Substitutions in a nanobody against a DUF551 protein

Our target was the DUF551 domain-containing protein from Coprococcus comes, or possibly one domain of it: MFINLTKTEVEETVTALEETKWIPCNERMPKGTVLCCDDRGEMLVGLLCKVEAGYVAYDDDGQEMYNCVAWMPLPEPYKEAEDE

Our starting nanobody, numbered sequentially rather than by an antibody scheme, was: QVQLVESGGGLVQAGGSLRLSCAASESISSFALIGWFRQAPGPEREFVATIFLLGRGTYYRNSVKGRFTISRDNAKNTVYLQMNNMKPEDTAVYYCAASDDYDNIDSGNYKYWGQGTQVTVSS

Folding the sequences together gives this model.
């Protein structure tokens, strides 16, 4: 199979990635580990929890992010030699 | 069947310290959250502190931050609440609670509860 991407197809792919990049925590909460962003633009990969003051994220090393406002899904992990 | 047993409650003078223990009937690593709530005379149970067991994170009610410390001992399947510089308004029945998920710290998210231990702070 051979395919040439048109200019439109490239633009649609970039636009979709940009449009789905960040999900506000108050719109919906994720399941599992995600990329989190606070109100200052700092980022952390971790788990989100809703608390009285807003949203908190934590990673496995105990680093925490207070005032998390948005998240995005992580891609699937890289897999070596996929032949299925 | 999950069981949580609180201990360490009692009478303490204002400014004093007390350490509560919450012993779990199974490994505490199997929970997402373990925390403490308290209920003073009156209708509402209020959040005190929680530990995030998939990491090392902790979260505290503002009025106890800097005075209370939550910690864990995985070998003993126990979570502790060290309460320092206690005030009369800390008087309550303290409950240990645990959850299978980390979605929020509202009391409704905590599935397993202890029977409570009384803490009384006198002036």
């Amino acid at each position: 199979m051979f395919i040439n991407l048109t200019k439109t197809e490239v633009e649609e792919t970039v636009t979709a990635l940009e449009e789905t990049k960040w999900i506000p925590c108050n719109e919906r909460m994720p399941k599992g580990t995600v990329l989190c962003c606070d109100d200052r633009g700092e980022m952390l990969v971790g788990l989100l929890c809703k608390v009285e003051a807003g949203y908190v994220a934590y990673d496995d090393d105990g680093q925490e992010m207070y005032n998390c406002v948005a998240w995005m899904p992580l891609p699937e992990p890289y897999k070596e030699a996929e032949d299925e | 069947q999950v069981q949580l047993v609180e201990s360490g409650g009692g009478l303490v003078q204002a400014g004093g310290s007390l350490r509560l223990s919450c012993a779990a009937s199974e490994s505490i690593s199997s929970f997402a959250l373990i925390g403490w709530f308290r209920q003073a005379p009156g209708p509402e149970r209020e959040f005190v502190a929680t530990i995030f067991l998939l990491g090392r994170g902790t979260y505290y009610r503002n009025s106890v931050k800097g005075r209370f410390t939550i910690s864990r001992d995985n070998a003993k399947n126990t979570v502790y609440l060290q309460m320092n510089n206690m005030k009369p308004e800390d008087t309550a029945v303290y409950y240990c609670a645990a959850s299978d998920d980390y979605d929020n710290i509202d009391s409704g998210n905590y599935k397993y509860w202890g029977q409570g231990t009384q803490v009384t702070v006198s002036s």

All structures and binding outcomes here were computed predictions, not measurements.

1. We began with T58V+Y102V+N104Y+I105E. In the binder's CDR2, Thr58 hydrogen-bonded to target Tyr58. In CDR3, Tyr102 touched target Gly32, Leu47 and Leu48, Asn104 touched Lys50, and Ile105 paired backbones with Lys50 while resting on Val51. With these substitutions, affinity was predicted to decrease. The mutant could not be placed reliably, but losing an aromatic ring and putting a charge beside a valine were plausible costs. The starting design remained the parent, the design that each mutant was built on and compared with.

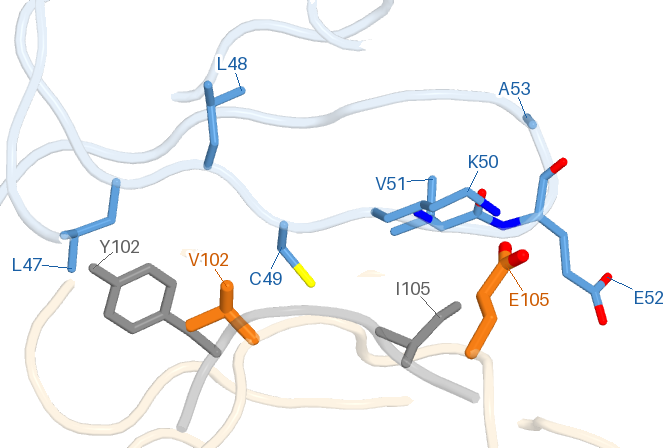
Y102V and I105E overlaid on the parent's pose near target Leu47 to Ala53, with old side chains gray, new ones orange and target residues blue. Here and below, any dashes link polar atoms that lie close in one sampled model; some don't hold up in repeat predictions, and the text doesn't count them.

2. Next came Y59F+I105V. Binder Tyr59, in CDR2, lay against target Val51, Val56 and Tyr66, and binder Ile105 shared Val51. This mutant looked like a worse binder than the parent in the model. Its position was uncertain, though the loss of just a hydroxyl and a methyl suggested a close fit at one or both sites.

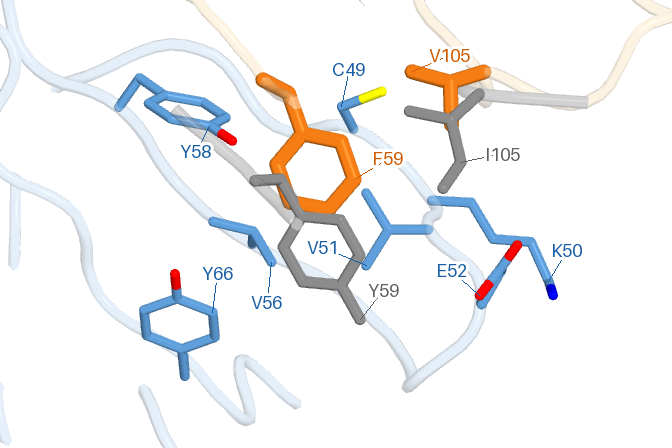
Y59F and I105V near target Val51, Val56 and Tyr66.

3. In G55I+S99K, binder Gly55 of CDR2 had only grazed target Asp59 and Asp60, while Ser99 of CDR3 had no lasting contact. The pair tightened predicted binding and gave us a new parent. Ile55 met target Leu47 and Asp60, probably burying hydrophobic surface that glycine could not, while Lys99 stayed clear. Binder Arg56, Ile105 and Asp106 gained contacts with target Asp61, Cys49 and Val51, respectively. Binder Tyr102 lost its bond to Gly32, Asp103 its bond to Lys50, and Asn104 its packing there.

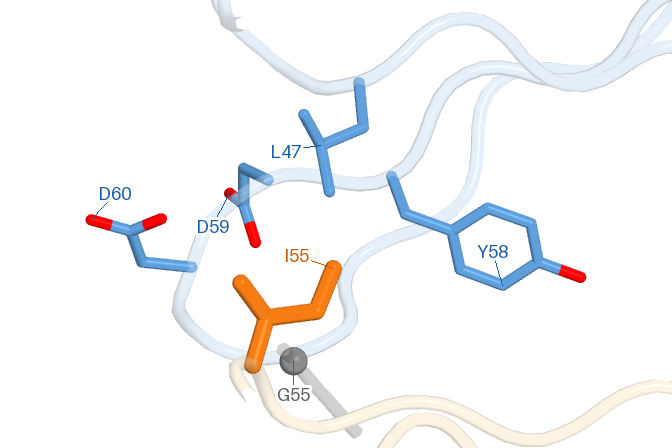
G55I beside target Leu47, Asp59 and Asp60.

4. I55T+R56G replaced that isoleucine and binder Arg56, which touched target Asp61 and paired backbones with Asp60. According to the prediction, this mutant bound far worse than the parent. No dependable complex emerged, but a smaller, polar threonine would probably cover target Leu47 poorly.

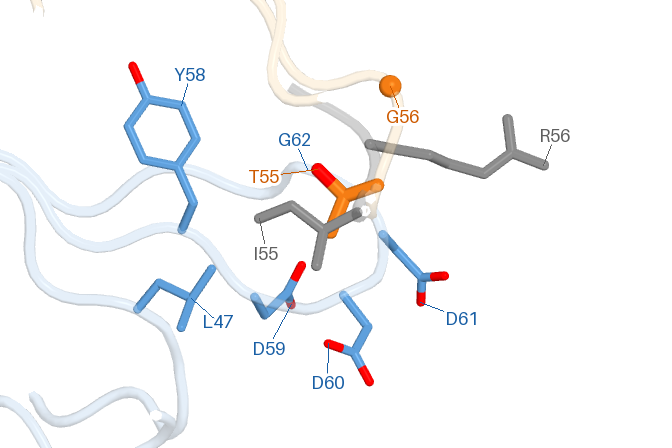
I55T and R56G overlaid on the parent's pose near target Leu47, Asp60 and Asp61.

5. I55V+I105Y+D106L shortened binder Ile55 and altered CDR3, where Ile105 spanned target Cys49 to Val51. Binder Asp106 touched Val51 and bonded to the backbone of Glu52, close to its negative charge. The computed outcome was a large loss, with no clear binding mode. Removing the charge repulsion evidently did not rescue the combination.

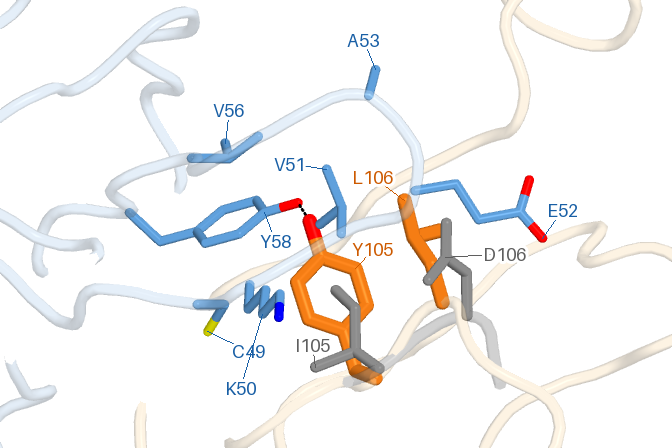
I105Y and D106L near target Cys49, Val51 and Glu52.

6. We then tried F52P+L54R+I55V+N104G. Binder Phe52, in CDR2, rested on target Cys49 and Tyr58, Leu54 now had no regular partner, Ile55 covered Leu47, and Asn104 paired backbones with Lys50. Affinity was expected to fall sharply. The model settled on no arrangement, though proline might have distorted CDR2 while valine reduced its reach.

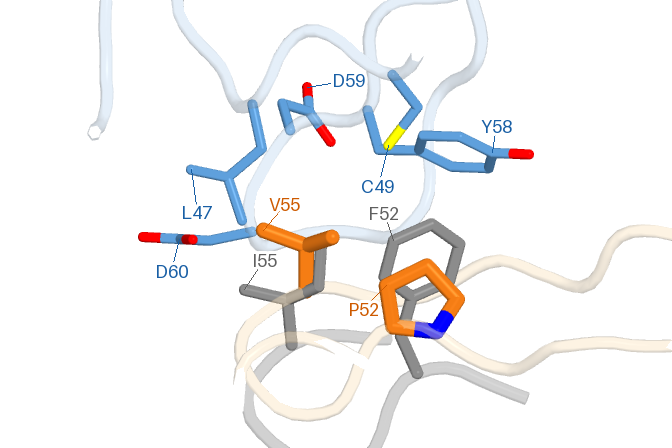
I55V and F52P near target Leu47, Cys49 and Tyr58.

7. I55W+Y102F+I105L+D106R changed the binder's Ile55 and Tyr102, both on target Leu47, and its Ile105 and Asp106, both on Val51. The mutant looked far weaker than the parent in the prediction and could not be positioned with confidence. Arginine should have complemented target Glu52, but tryptophan may have been too bulky.

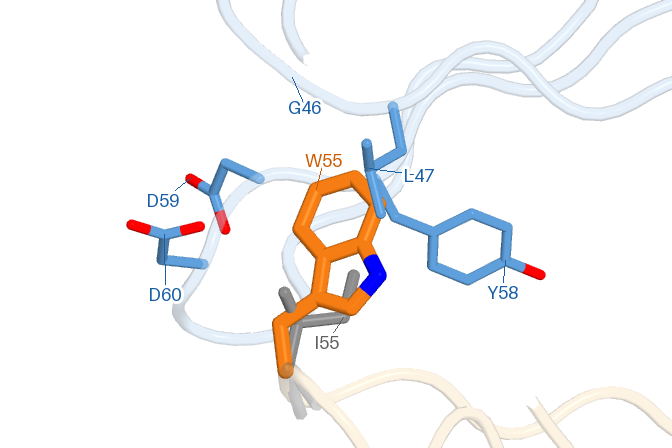
I55W overlaid on the parent's pose near target Leu47, Tyr58 and Asp60.

8. F52Y+Y59D+I105M altered binder Phe52, on target Cys49 and Tyr58, along with binder Tyr59 and Ile105, both on Val51. Built into the parent, these substitutions greatly loosened predicted binding. The geometry was unresolved, but aspartate seemed a poor partner for valine, since burying a charge costs it its water.

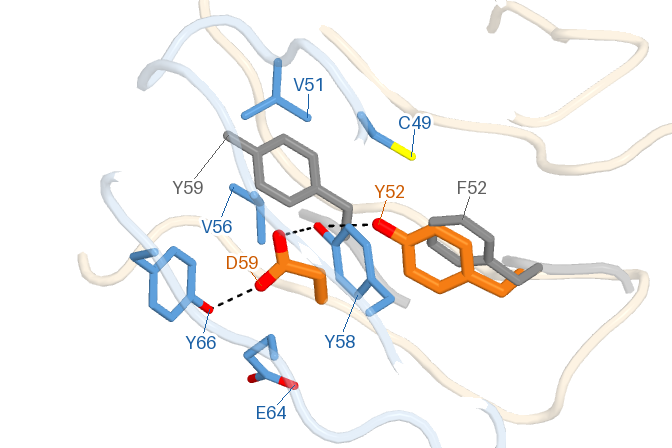
Y59D and F52Y near target Cys49, Val51 and Tyr58.

9. F52L alone changed the binder ring lying against target Cys49 and Tyr58. According to the prediction, this mutant bound better, and it became the parent. Leu52 kept the same partners, so the contacts did not explain the gain. Perhaps a smaller, flexible hydrophobic group fitted more comfortably.

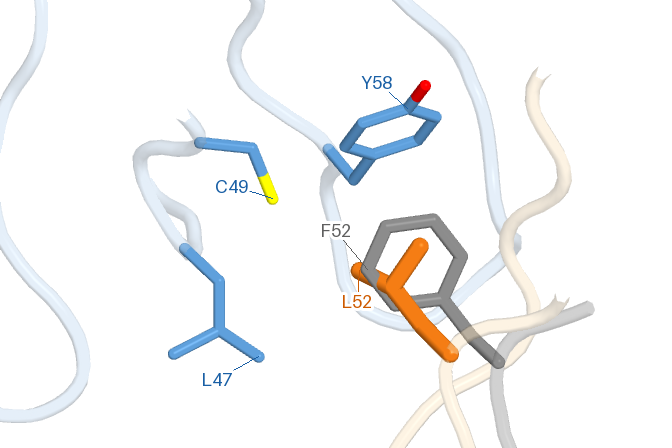
F52L beside target Leu47, Cys49 and Tyr58.

10. In I55P+Y59L+Y102R+N104P, binder Ile55 had touched target Leu47, Tyr58 and Asp60, and Tyr59 had touched Val51. Binder Tyr102 had covered Leu47 and Cys49 and, like Asn104, paired backbones with Lys50. The predicted outcome was a large loss, without a trustworthy structure. Proline lacks an amide hydrogen and restricts the backbone, so it may have disrupted that pairing.

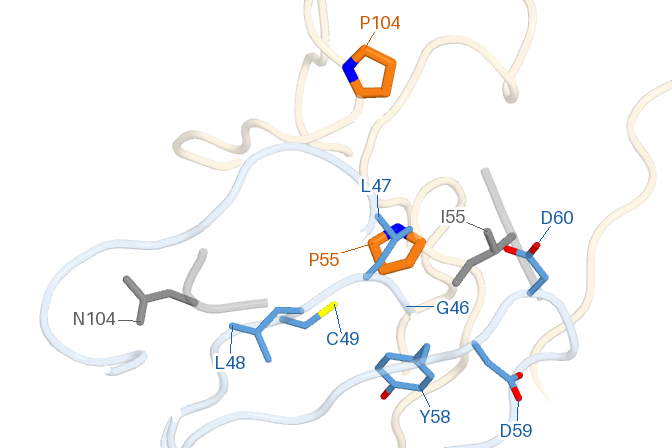
I55P and N104P overlaid on the parent's pose near target Leu47, Cys49 and Asp60.

11. L33A+L54A+N104G trimmed binder Leu33, in CDR1, and Leu54, neither in steady contact, plus Asn104, which hydrogen-bonded to target Lys50. Affinity was predicted to increase, and we carried all three forward. Ala33 stayed clear, Ala54 brushed target Leu47, and Gly104 kept only the backbone pairing. These contacts offered little explanation, but the asparagine side chain appeared dispensable.

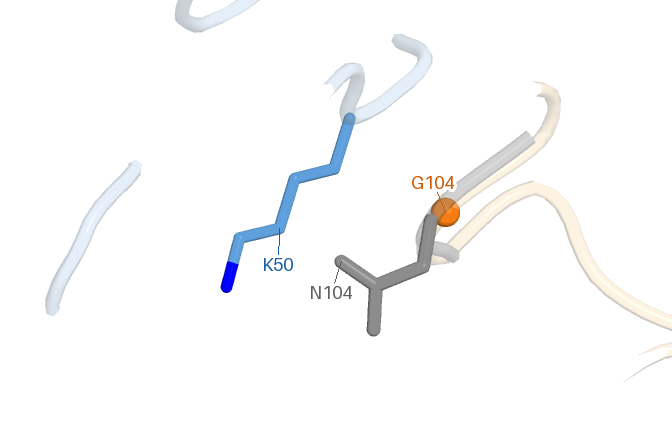
N104G beside target Lys50.

12. A54R+Y102D+G104S replaced binder Ala54, at the edge of target Leu47, Tyr102, over Leu47 and Cys49, and Gly104, paired with Lys50. This looked like a much worse binder in the model, which found no convincing placement. Bringing charges to the hydrophobic surface around Leu47 was a likely penalty.

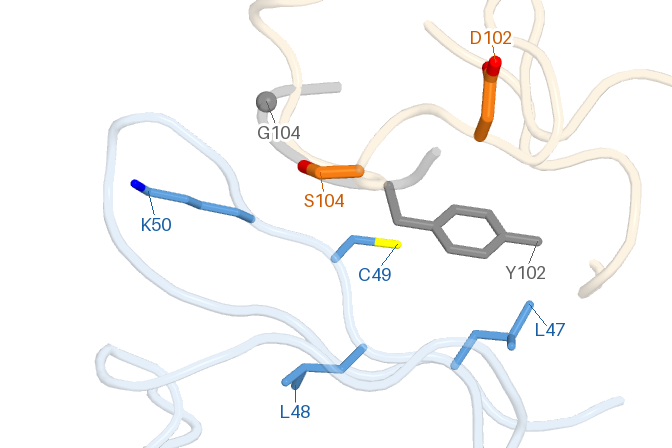
Y102D and G104S overlaid on the parent's pose near target Leu47 to Lys50.

13. R56Q+Y59L changed binder Arg56, now backbone-paired with target Gly62, and binder Tyr59, on Val51. Together they severely weakened predicted binding and left the pose in doubt. Glutamine could in principle keep a backbone bond, which made the missing tyrosine the likelier cause.

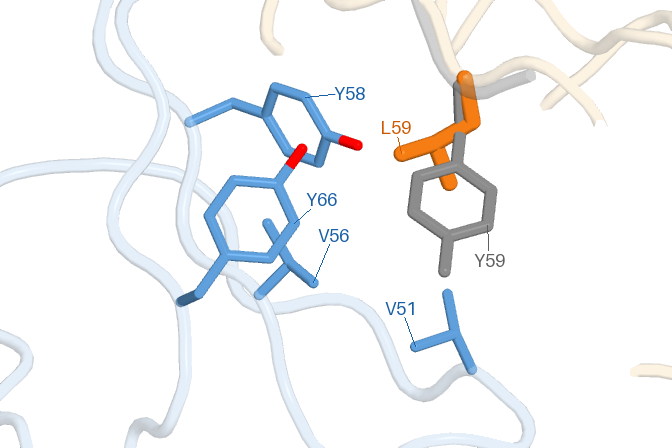
Y59L overlaid on the parent's pose near target Val51, Val56 and Tyr66.

14. In I34M+L53I+G104Y+G108P, only binder Gly104 had consistently touched the target, through its backbone bond to Lys50. The prediction had this mutant binding better, so it became the parent. Tyr104 kept that pairing, added a hydrogen bond to Lys50, and lay across target Lys50, Val51 and Glu52. That broader coverage probably helped, although Met34, Ile53 and Pro108 might have shaped the binder's loops without touching the target.

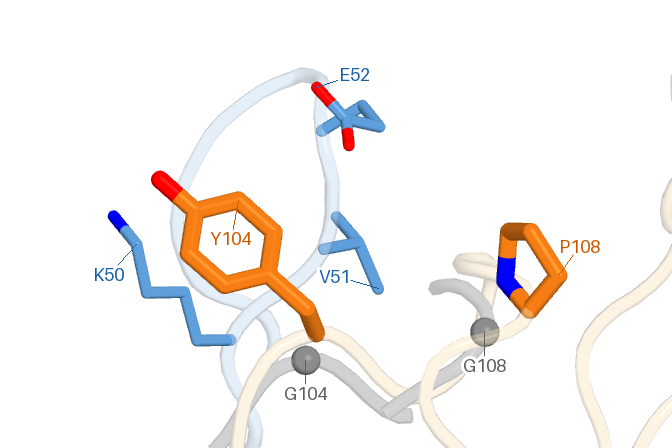
G104Y and G108P with target Lys50, Val51 and Glu52.

15. T58D+Y102W+D103Y+I105L changed binder Thr58, bonded to target Tyr58, Asp103, which skimmed Lys50, and Tyr102 and Ile105, which flanked Cys49. The modelled outcome was a large loss. Trp102 and Leu105 kept their partners and Tyr103 reached target Met29, but binder Tyr104 left Val51. Binder Asp58 retained its bond yet sat near target Glu64, so repulsion may have contributed.

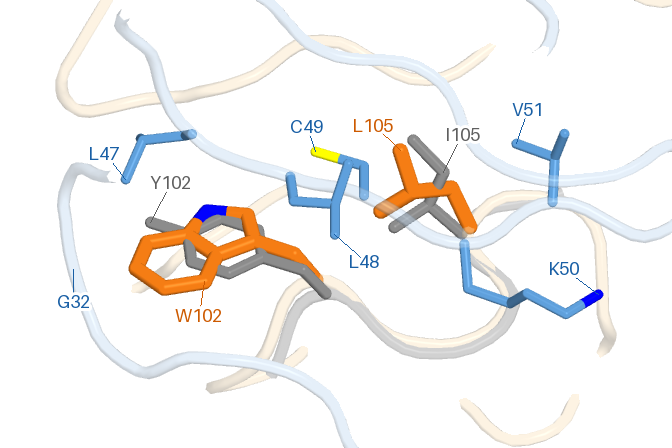
Y102W and I105L near target Leu47, Cys49, Lys50 and Val51.

16. R56G+G57A+Y104G altered binder Arg56, on target Asp61 and Gly62, Gly57, which grazed Tyr58 and Gly62, and Tyr104, across Lys50 to Glu52. Affinity was predicted to stay about the same, and we kept the parent. Gly56 lost contact, Gly104 held only its backbone bond, and binder Thr58 lost its hydrogen bond. New packing of Ala57 against target Tyr58 and Ile55 against target Asp59 may have compensated. Neither Arg56 nor Tyr104 seemed indispensable.

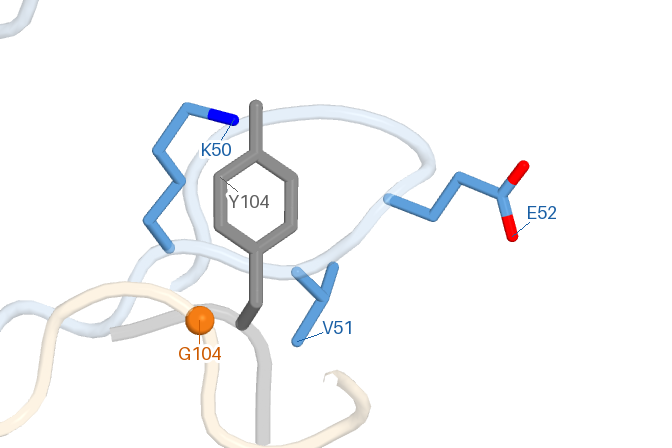
Y104G beside target Lys50, Val51 and Glu52.

17. G57A+K111N paired the same change at binder Gly57, beside target Tyr58, with one at Lys111, a CDR3 residue without stable contact. The mutant looked like a worse binder in the prediction. Ala57 again met target Tyr58, but binder Thr58 again lost its bond and Arg56 left Asp61. The methyl may have nudged CDR2, this time without compensation, though an indirect effect of Asn111 remained possible.

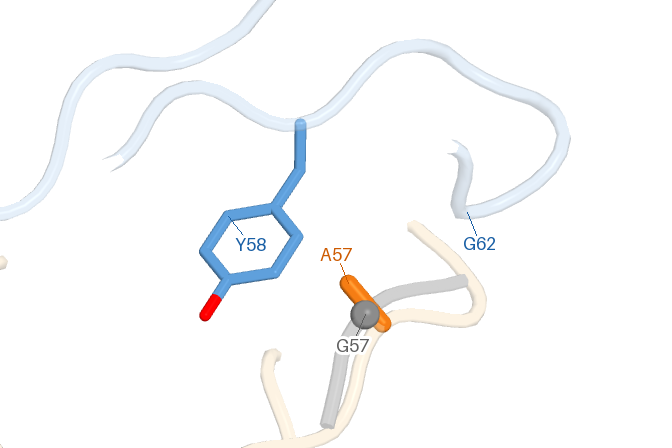
G57A beside target Tyr58 and Gly62.

18. Y59N changed only the binder tyrosine resting on target Val51. It greatly loosened predicted binding. Asn59 hydrogen-bonded to target Tyr58, but the Val51 contact vanished, as did the bond from binder Thr58. A small polar group apparently could not replace the ring's packing.

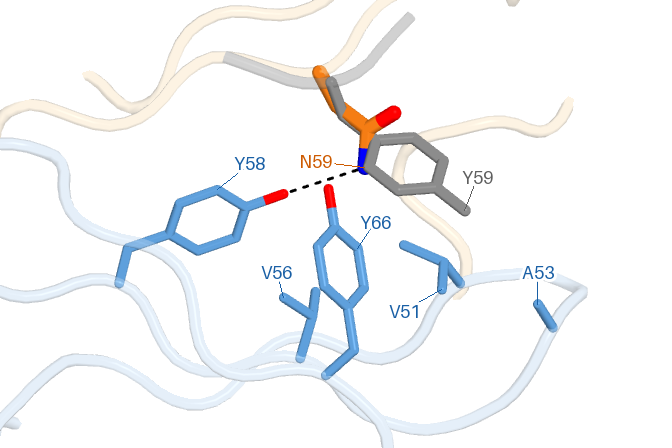
Y59N near target Val51, Val56 and Tyr58.

19. In A54F+Y104L+S107T, binder Ala54 and Ser107 had lightly touched target Leu47 and Glu52, respectively, and Tyr104 had covered Lys50 to Glu52. According to the prediction, the mutant bound far worse. Phe54 and Thr107 made no lasting contact, while Leu104 kept its backbone bond but moved onto target Cys49. Binder Ile105 lost Cys49 and its Lys50 pairing, and Arg56 lost Asp61. Despite new contacts with target Lys50, Glu52 and Ala53, CDR3 had probably slipped out of alignment.

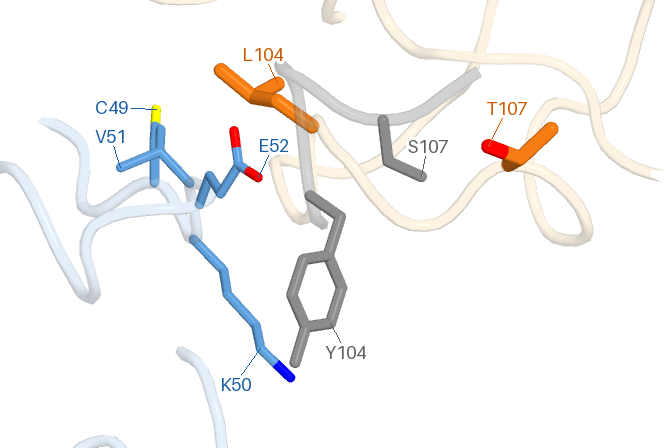
Y104L and S107T near target Cys49 to Glu52.

The best design was mutant 14, carrying L33A+I34M+F52L+L53I+L54A+G55I+S99K+N104Y+G108P. It was predicted to bind far better than the start, with moderate confidence in the interface. Its sequence was: QVQLVESGGGLVQAGGSLRLSCAASESISSFAAMGWFRQAPGPEREFVATILIAIRGTYYRNSVKGRFTISRDNAKNTVYLQMNNMKPEDTAVYYCAAKDDYDYIDSPNYKYWGQGTQVTVSS

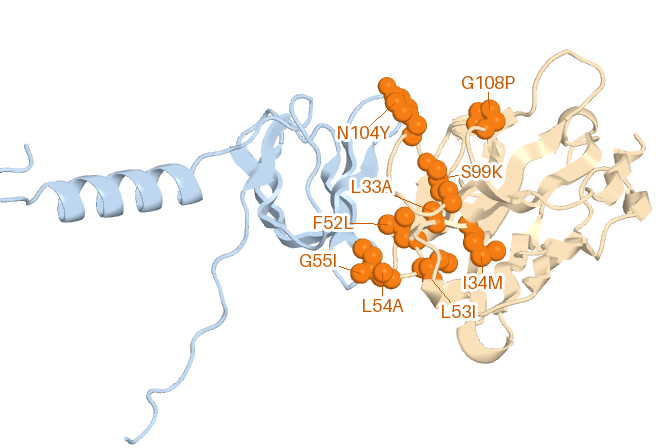
The final complex, with the target pale blue, the binder pale orange and side chains that differ from the start as orange spheres.

So what did this target want? The predictions favored hydrophobic cover for its strand residues Leu47, Cys49 and Tyr58 and for neighboring Val51. In the binder's CDR2, that meant leucine over phenylalanine at 52, isoleucine at 55 and tyrosine at 59, with Thr58 bonded to target Tyr58. Positions 52 and 59 had the cleanest evidence, from single substitutions. In CDR3, the predictions favored Tyr102 and Ile105 for packing, and backbone pairing with target Lys50 through 102, 104 and 105. Position 104 accommodated glycine or tyrosine, and Asp106 held the end near target Glu52 despite their like charges.

The predictions disfavored a small polar residue at binder 59. Less certainly, because these came in combinations, they disfavored charges on the hydrophobic patch, acid at 58 near target Glu64, bulk at 54, proline at 52, 55 or 104, and even conservative replacements of Ile55, Tyr102 or Ile105.